# Recognizing an acidic surface on a DUF866 protein

A surface crowded with carboxylates is a demanding partner. Each acidic group is well solvated, so a binder that covers it must replace the displaced water with suitably placed charges or hydrogen bond donors. The site considered here, on a DUF866-domain-containing protein from Teratosphaeriaceae, combines acidic loops with strands that carry both aromatic and acidic side chains. The binder is a nanobody (VHH) of 123 residues. All structures and changes in binding are computed rather than measured.

Target sequence: MLAIAITAELNGVTDLQPEDTEQTPFYYTFKVQCTSCREVHPNWVSVSRFETNEQSGSRGDANFVWRCKNCKREHSANITDIPKAYPQQSPAKAKNILTLDCRGLEFVEFKADGAWKARGVESGTKFADIDLTEGEWFDYDEKAGEEVSIKDVKWEIRRA

Starting nanobody: QVQLVESGGGVVQPGRSLRLSCAASGFKFSRRFMGWYRQAPGKQRELVASISSSGSNTNYADSVKGRFTISRDNSKNTMYLQMNSLKPEDTAVYYCARGKYSSRITLETVKYWGQGTQVTVSS

Predicted structure:
């Protein structure tokens, strides 16, 4: 079982989470490594909670099915639960927000591609379409009358 | 790294048209408010037009309303300014800009500027 963990400094916002619904799925973007031959695939791959892909040999479906070009073996991964929200806290601590069951592969790098959402801590202002690819995000909370931010974003893939 | 590169400037007669382009790289262009600013010699830099991330919300300086049109093509990471009915007072260096905020852009919150492209309107 692997997990994606986030550490970030949240100012004026809380409950940072992917925008991940059946209508507008979040695509979790990774670099993948075959555990059989240890080859790291050079291109990024994407995994969705809502995709079902047929595995060979009548082994059913998985969110992600991938064949290693080097060893020709077919591998799979499933996202095992809904993504968790990351709260504002001081000091910032790492929290697992997504867990994956990987069979014959490992994800070795995560890219925060996609839309995130959060809310104003006291105001309740909804912030949507948040882009974390630069490791930071800034906006203005009209209801609270102040700047809000997400800073020092760090991602980690770890055993859960 | 963030890069903004303007093109399309030149020398034209009054009443003519020009189209400016801003090629963006190094960030998620489709997620950002963008703007065109201009600076005439001896004057402060001023907003010409701004455009929301989707392109659905645009704003214009009063001096250019009805003559200039801002647009964007998120698939090409490019912002445009169509300038019609050009006047001598439109003479300036035009800058592409991206602010620090995702939901708005103002002169005080611009974080990245392009190098600028010269537009000269003279008879």
């Amino acid at each position: 079982m692997l997990a994606i963990a986030i550490t970030a400094e949240l100012n004026g916002v809380t409950d940072l989470q992917p925008e991940d619904t059946e209508q507008t799925p979040f695509y979790y973007t990774f670099k993948v490594q075959c555990t059989s031959c240890r080859e790291v695939h050079p291109n990024w791959v994407s995994v969705s909670r809502f995709e079902t892909n047929e595995q060979s040999g009548s082994r059913g479906d998985a969110n992600f099915v991938w064949r290693c070009k080097n060893c020709k073996r077919e591998h799979s991964a499933n996202i095992t639960d809904i993504p968790k929200a990351y709260p504002q806290q001081s000091p910032a601590k790492a929290k697992n927000i997504l867990t994956l069951d990987c069979r014959g592969l490992e994800f070795v790098e995560f890219k925060a591609d996609g839309a995130w959402k959060a809310r104003g801590v006291e105001s309740g202002t909804k912030f949507a379409d948040i882009d974390l690819t630069e490791g930071e995000w800034f906006d203005y909370d009209e209801k609270a009358g102040e700047e809000v931010s997400i800073k020092d974003v760090k991602w980690e893939i770890r055993r859960a | 790294q963030v890069q903004l590169v303007e093109s399309g400037g030149g020398v034209v007669q009054p009443g003519r048209s020009l189209r400016l382009s801003c090629a963006a790289s190094g960030f998620k262009f489709s997620r950002r408010f963008m703007g065109w600013y201009r600076q005439a010699p001896g004057k402060q830099r001023e907003l010409v037009a701004s455009i929301s991330s989707s392109g659905s919300n645009t704003n214009y300086a009063d001096s250019v309303k009805g003559r200039f049109t801002i647009s964007r093509d998120n698939s090409k990471n490019t912002m445009y300014l169509q300038m019609n009915s050009l006047k001598p007072e439109d003479t300036a260096v035009y800058y592409c800009a991206r602010g620090k905020y995702s939901s708005r852009i103002t002169l005080e919150t611009v974080k990245y500027w392009g190098q600028g492209t010269q537009v000269t309107v003279s008879s």

Numbering runs sequentially along each chain and follows no antibody scheme. Each candidate is made from, and compared with, the parent sequence, meaning the best design up to that point.

## The charged contacts of CDR1 and CDR3

The K100V variant is predicted to bind far less strongly than the starting nanobody. In the parent sequence, K100 of the binder's CDR3 forms a salt bridge with target E147. Valine is short and uncharged, and the candidate has no reliably modelled binding position. The likely cost is that E147 loses its counter-charge.

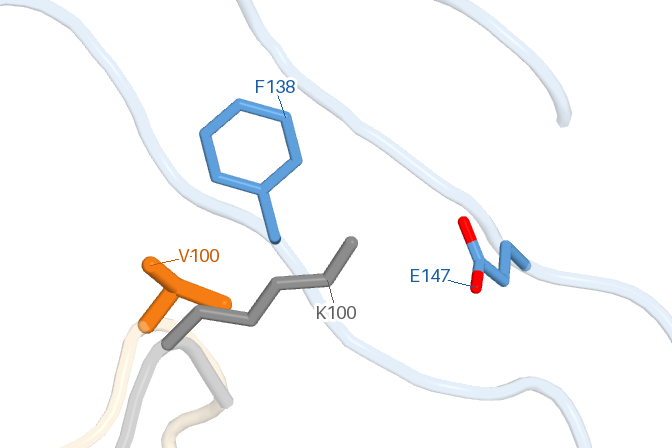
K100V beside target F138 and E147, with the old side chain in gray, the new one in orange and target residues in blue. Throughout, dashed lines are the polar contacts of just the one model drawn; the description keeps to bonds found in a majority of the models.

Following K28T+K100E, the target is expected to be bound much more weakly. Binder K28, in CDR1, ordinarily pairs with target D113 and rests against D131 and T133. Threonine removes that charge, while glutamate at 100 would face the like-charged target E147. No convincing complex emerges, and the loss cannot be divided between the substitutions.

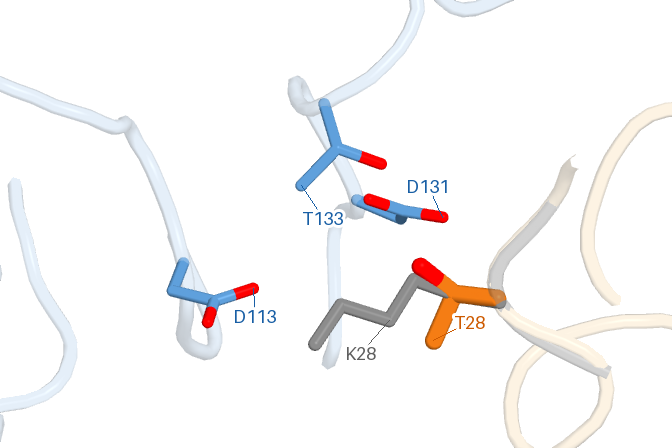
K28T, laid onto the parent's pose, with target D113, D131 and T133.

The computed effect of R31N+S102W on binding is strongly negative. Binder R31 lies against target A115, D129 and D131, forming a salt bridge with D129, and binder S102 hydrogen bonds to target W137 and D139. Asparagine gives up charge and reach, and a rigid indole may not fit where serine sits. Without a dependable structure, either explanation remains possible.

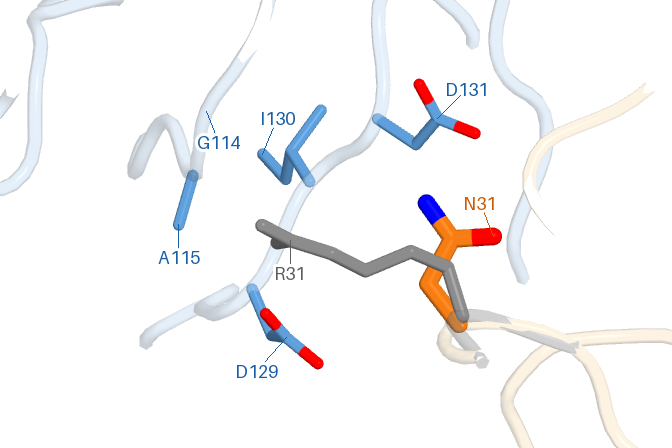
R31N, superimposed on the parent's pose, near target A115, D129 and D131.

R31D, applied alone, yields a far looser binder in the prediction, with no settled placement on the target. It exchanges the arginine that pairs with target D129 for a carboxylate. Repulsion from target D129 and D131 is a reasonable inference.

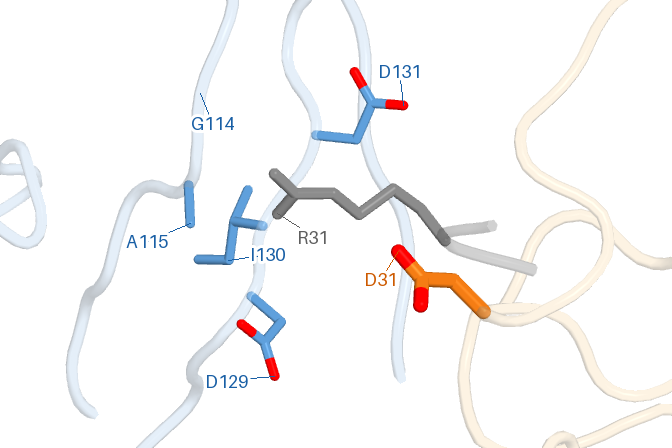
R31D with target G114, A115 and D129 to D131.

If R31E+R32G is made, modelled binding is much poorer. An acid again replaces binder R31, and glycine deletes the salt bridge from binder R32 to target E134. Glycine may also loosen CDR1, but the complex is too uncertain to distinguish these effects.

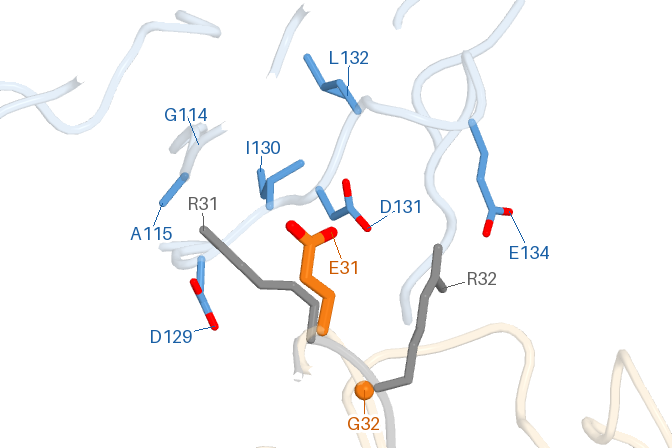
R31E+R32G, laid onto the parent's pose, near target D129, D131 and E134.

The R31Q+R98Q variant looks, by computation, like a far worse binder than the parent sequence. Binder R31 and R98 pair with target D129 and E134, respectively. Glutamine can donate hydrogen bonds but cannot balance a carboxylate's charge, and no clear binding mode is found. Reduced attraction to the acidic loop is plausible, although the share due to R98Q is unknown.

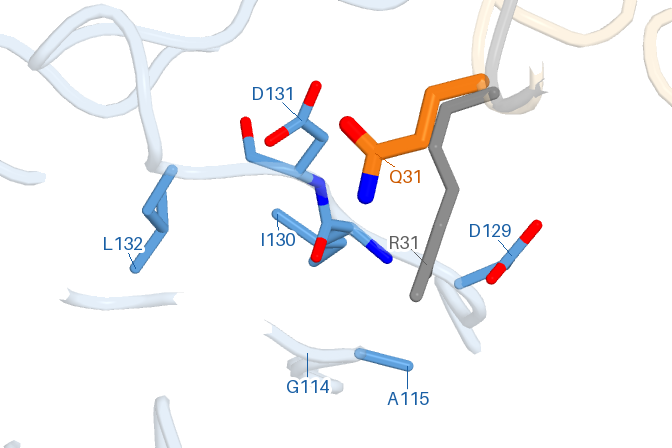
R31Q, placed in the parent's pose, beside target A115 and D129 to L132.

## The aromatic strand and the neighboring loops

The Y101G variant is predicted to bind much less strongly. Binder Y101 lies across target F138, D139 and E147 and hydrogen bonds to E147. Glycine offers neither ring nor hydroxyl, and the candidate cannot be placed with confidence. Since no charge changes, the result suggests that packing, hydrogen bonding or CDR3 stiffness matters alongside electrostatics.

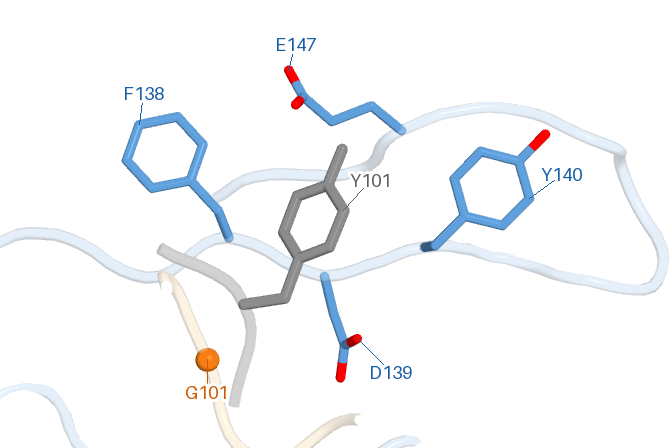
Y101G, laid onto the parent's pose, with target F138, D139, Y140 and E147.

Following R31Y+R104S, the target is expected to be bound less well than by the parent sequence, which is still the starting nanobody. Besides altering the contact with target D129, this candidate removes binder R104, which leans on target Y140 and pairs with E142. Serine is probably too short to replace it, but no reliable structure shows what either new residue does.

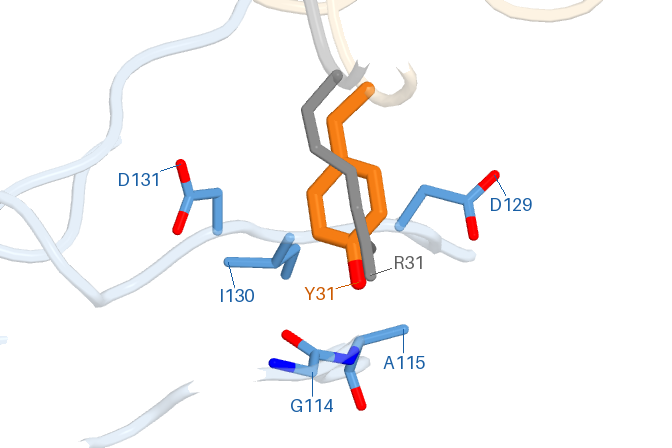
The R31Y substitution of R31Y+R104S, near target A115, D129 and D131.

The predicted effect of R31Y alone is positive, and this candidate becomes the parent sequence. Tyrosine gives up the salt bridge to target D129 but retains contact with A115, D129 and D131, reaches I130 and hydrogen bonds to the A115 backbone. Binder Y101 also gains contact with target Y140. A neutral polar ring apparently more than repays the lost charge. The comparison also points to R104S as the liability in the preceding candidate.

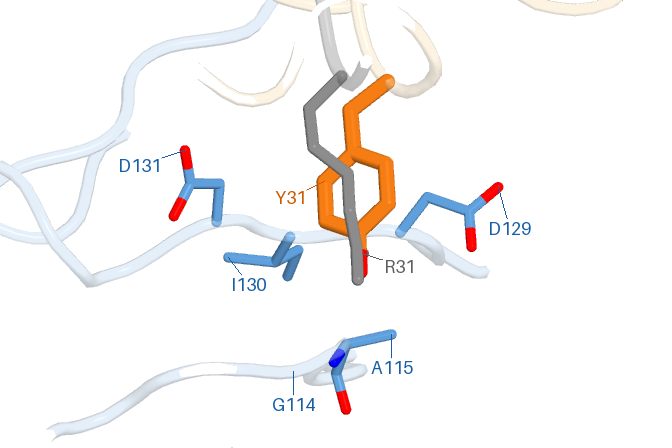
R31Y among target G114, A115, D129, I130 and D131.

Y101R+R104N, applied to this new parent, yields a much looser binder in the model, and its position on the target is unresolved. The binder loses the ring that covers target F138 to Y140 and E147, together with the cation that meets target E142. Arginine at 101 does not appear to compensate, despite the acids nearby.

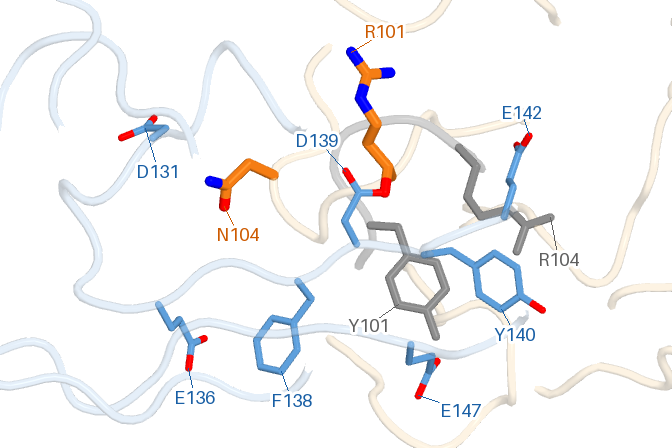
Y101R+R104N with target F138 to Y140, E142 and E147.

If Y31H+R104K is made, binding is expected to be far poorer. Histidine may not reach the target A115 backbone as tyrosine does, and lysine lacks the flat guanidinium that arginine can present to target Y140 and E142. Both substitutions are fairly conservative, however, and with no trustworthy complex the contacts do not explain so large a loss.

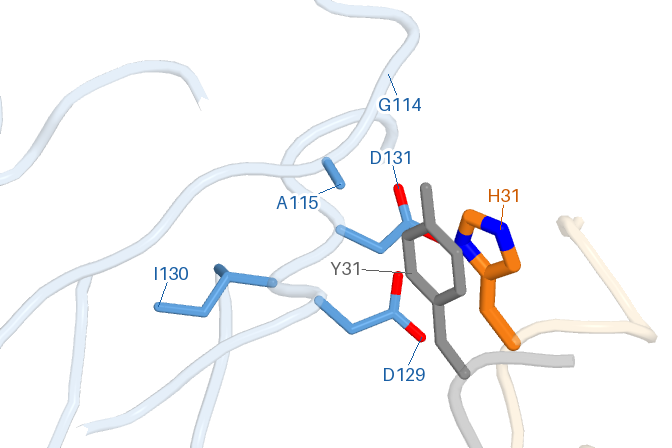
Y31H beside target A115, D129, I130 and D131.

## CDR3 along the target strand

The S102Q variant looks like a better binder in the prediction and is carried forward. In the current parent, binder S102 touches target W137 and makes a main-chain hydrogen bond with the backbone of F138. Glutamine preserves these contacts and adds hydrogen bonds to target W137 and to the backbone of D129 and D131. Its longer side chain seems to tie the strand to the adjoining loop, outweighing the loss of contact between binder Y31 and target A115.

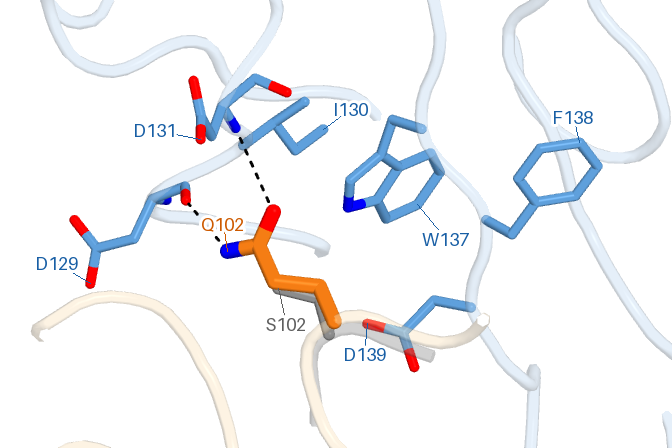
S102Q with target D129 to D131 and W137 to D139.

The S103Y variant is computed to bind far less strongly. Binder S103 hydrogen bonds to target D139, whereas the tyrosine candidate has no well-defined bound structure. Tyrosine carries its hydroxyl much farther from the backbone, so it probably overshoots the acid or crowds the strand.

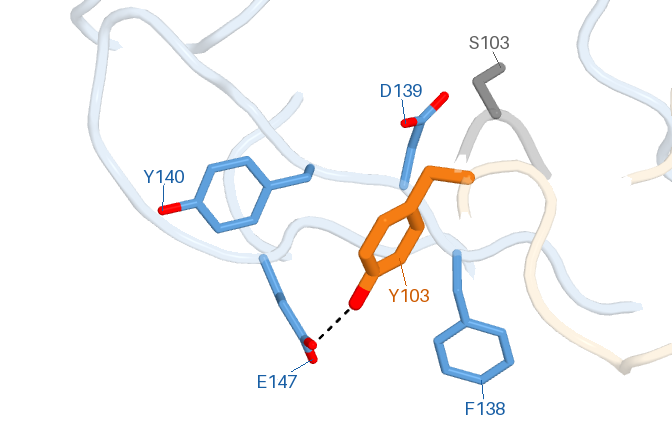
S103Y near target F138, D139, Y140 and E147.

Following R104K+Y112W, the target is predicted to be bound better, and both substitutions enter the parent sequence. Binder K104 keeps the salt bridge to target E142, although it loses arginine's packing against Y140 in this model. Binder Y112 only grazes target E134, and W112 makes no persistent contact. Elsewhere, binder R32 gains a salt bridge to target D131. The benefit may be indirect, and neither substitution can be credited alone.

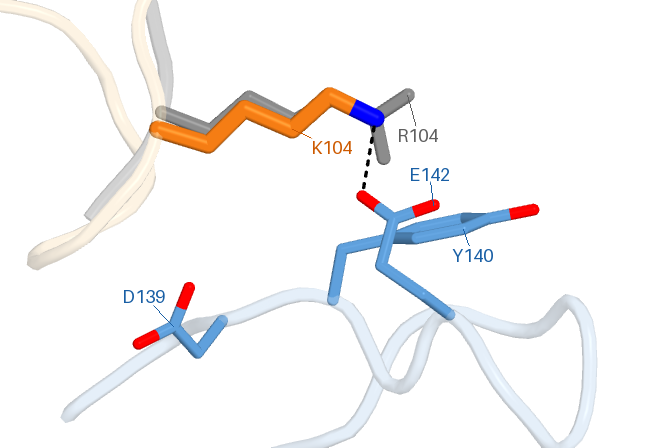
R104K with target D139, Y140 and E142.

The modelled effect of S103Y on this updated parent is strongly negative. Here binder S103 engages target D139 through both backbone and side chain, and tyrosine again leaves the complex undetermined. The same result in a second background supports a need for a small residue at this position.

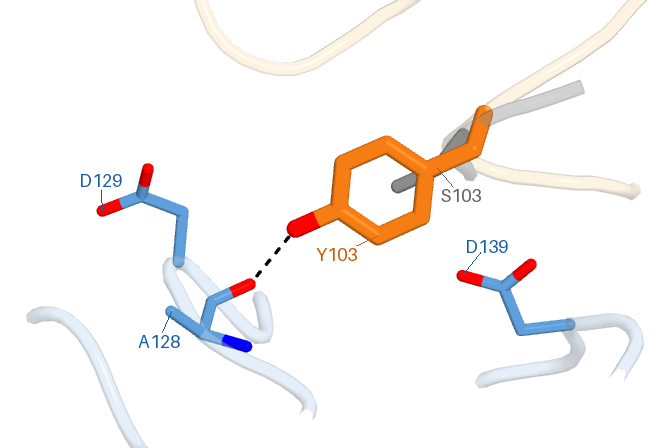
S103Y beside target A128, D129 and D139.

## CDR1 against the acidic loops

Y31H+F33V yields a tighter predicted binder, which becomes the parent sequence. Binder H31 retains tyrosine's packing against target D129 and D131 and adds a hydrogen bond to D129. Neither phenylalanine nor valine at binder position 33 touches the target consistently. The new bond may help, as may a change in how CDR1 is supported. This design contains both H31 and K104, a pair that fares badly in an earlier candidate, so their effect appears to depend on the surrounding sequence.

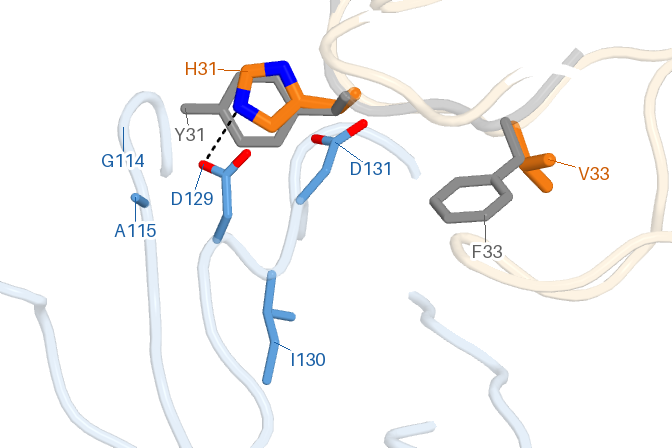
Y31H+F33V with target G114, A115 and D129 to D131.

If R32G+S103Y is made, binding is expected to be much poorer. The substitutions remove the salt bridge from binder R32 to target D131 and the serine that bonds to target D139, and no credible arrangement is found. S103Y is already damaging alone, so this candidate says little about R32G.

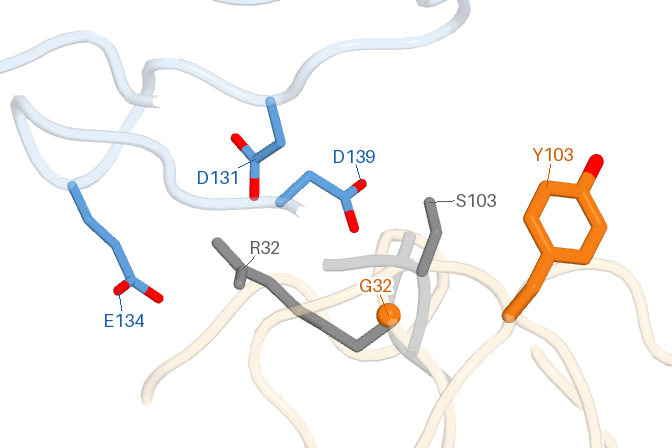
R32G+S103Y, laid onto the parent's pose, with target D131, E134 and D139.

The K28T+H31Y variant looks, as modelled, about as good a binder as the parent sequence, which is retained. Binder T28 trades lysine's salt bridge to target D113 and its packing against D131 and T133 for a hydrogen bond to D131. Binder Y31 lies against target G114 and D131 but lacks histidine's bond to D129. The individual effects may be small, or they may cancel.

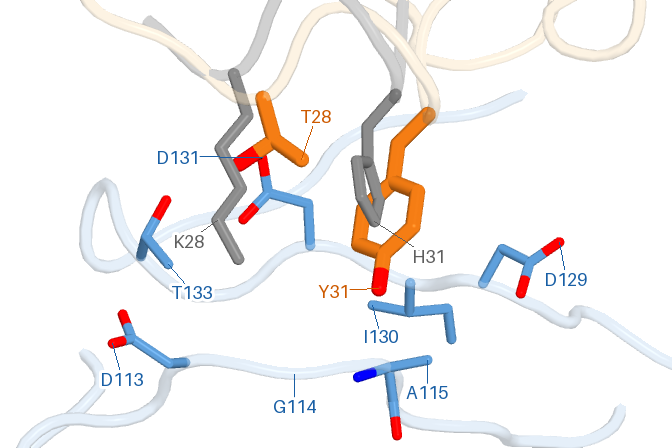
K28T+H31Y near target D113, G114, D129, D131 and T133.

## The interface as a whole

The best design overall carries R31H+F33V+S102Q+R104K+Y112W and is predicted to bind far better than the starting nanobody, with a confidently modelled interface.

Its sequence: QVQLVESGGGVVQPGRSLRLSCAASGFKFSHRVMGWYRQAPGKQRELVASISSSGSNTNYADSVKGRFTISRDNSKNTMYLQMNSLKPEDTAVYYCARGKYQSKITLETVKWWGQGTQVTVSS

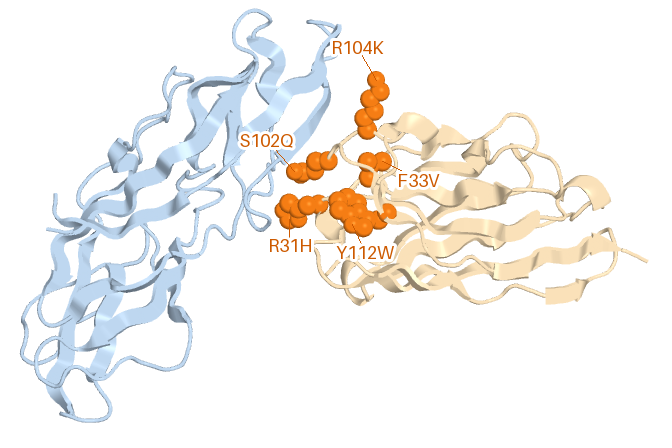
The final complex, with the target in pale blue, the binder in pale orange and side chains that differ from the start as orange spheres.

The predictions favor a CDR3 that fits closely along the target strand, with a cation at each end of the contacting stretch. Binder K100 pairs with target E147, and lysine or arginine at 104 pairs with E142, with K104 also resting on Y140 in the final model. Between them, the preferred binder residues are tyrosine at 101 to cover target F138 to Y140, glutamine at 102 to reach target W137 and the loop backbone, and a small hydrogen bonding serine at 103 for target D139.

At the acidic loops, the predictions favor a polar ring, histidine or tyrosine, at binder position 31. Binder R32 and R98 supply charges for target D131 and E134, although neither is varied alone. Binder K28 meets target D113 but appears replaceable in at least one combination. Binder V33 and W112 accompany predicted gains without steady target contacts, and their own value is unresolved.

The changes to avoid are acids at binder positions 31 or 100, loss of the positive charge at 100 or 104, removal of the ring at 101 and a bulky ring at 103. In these models, the acidic site rewards positive charge at particular positions and well-fitted neutral hydrogen bond donors at others.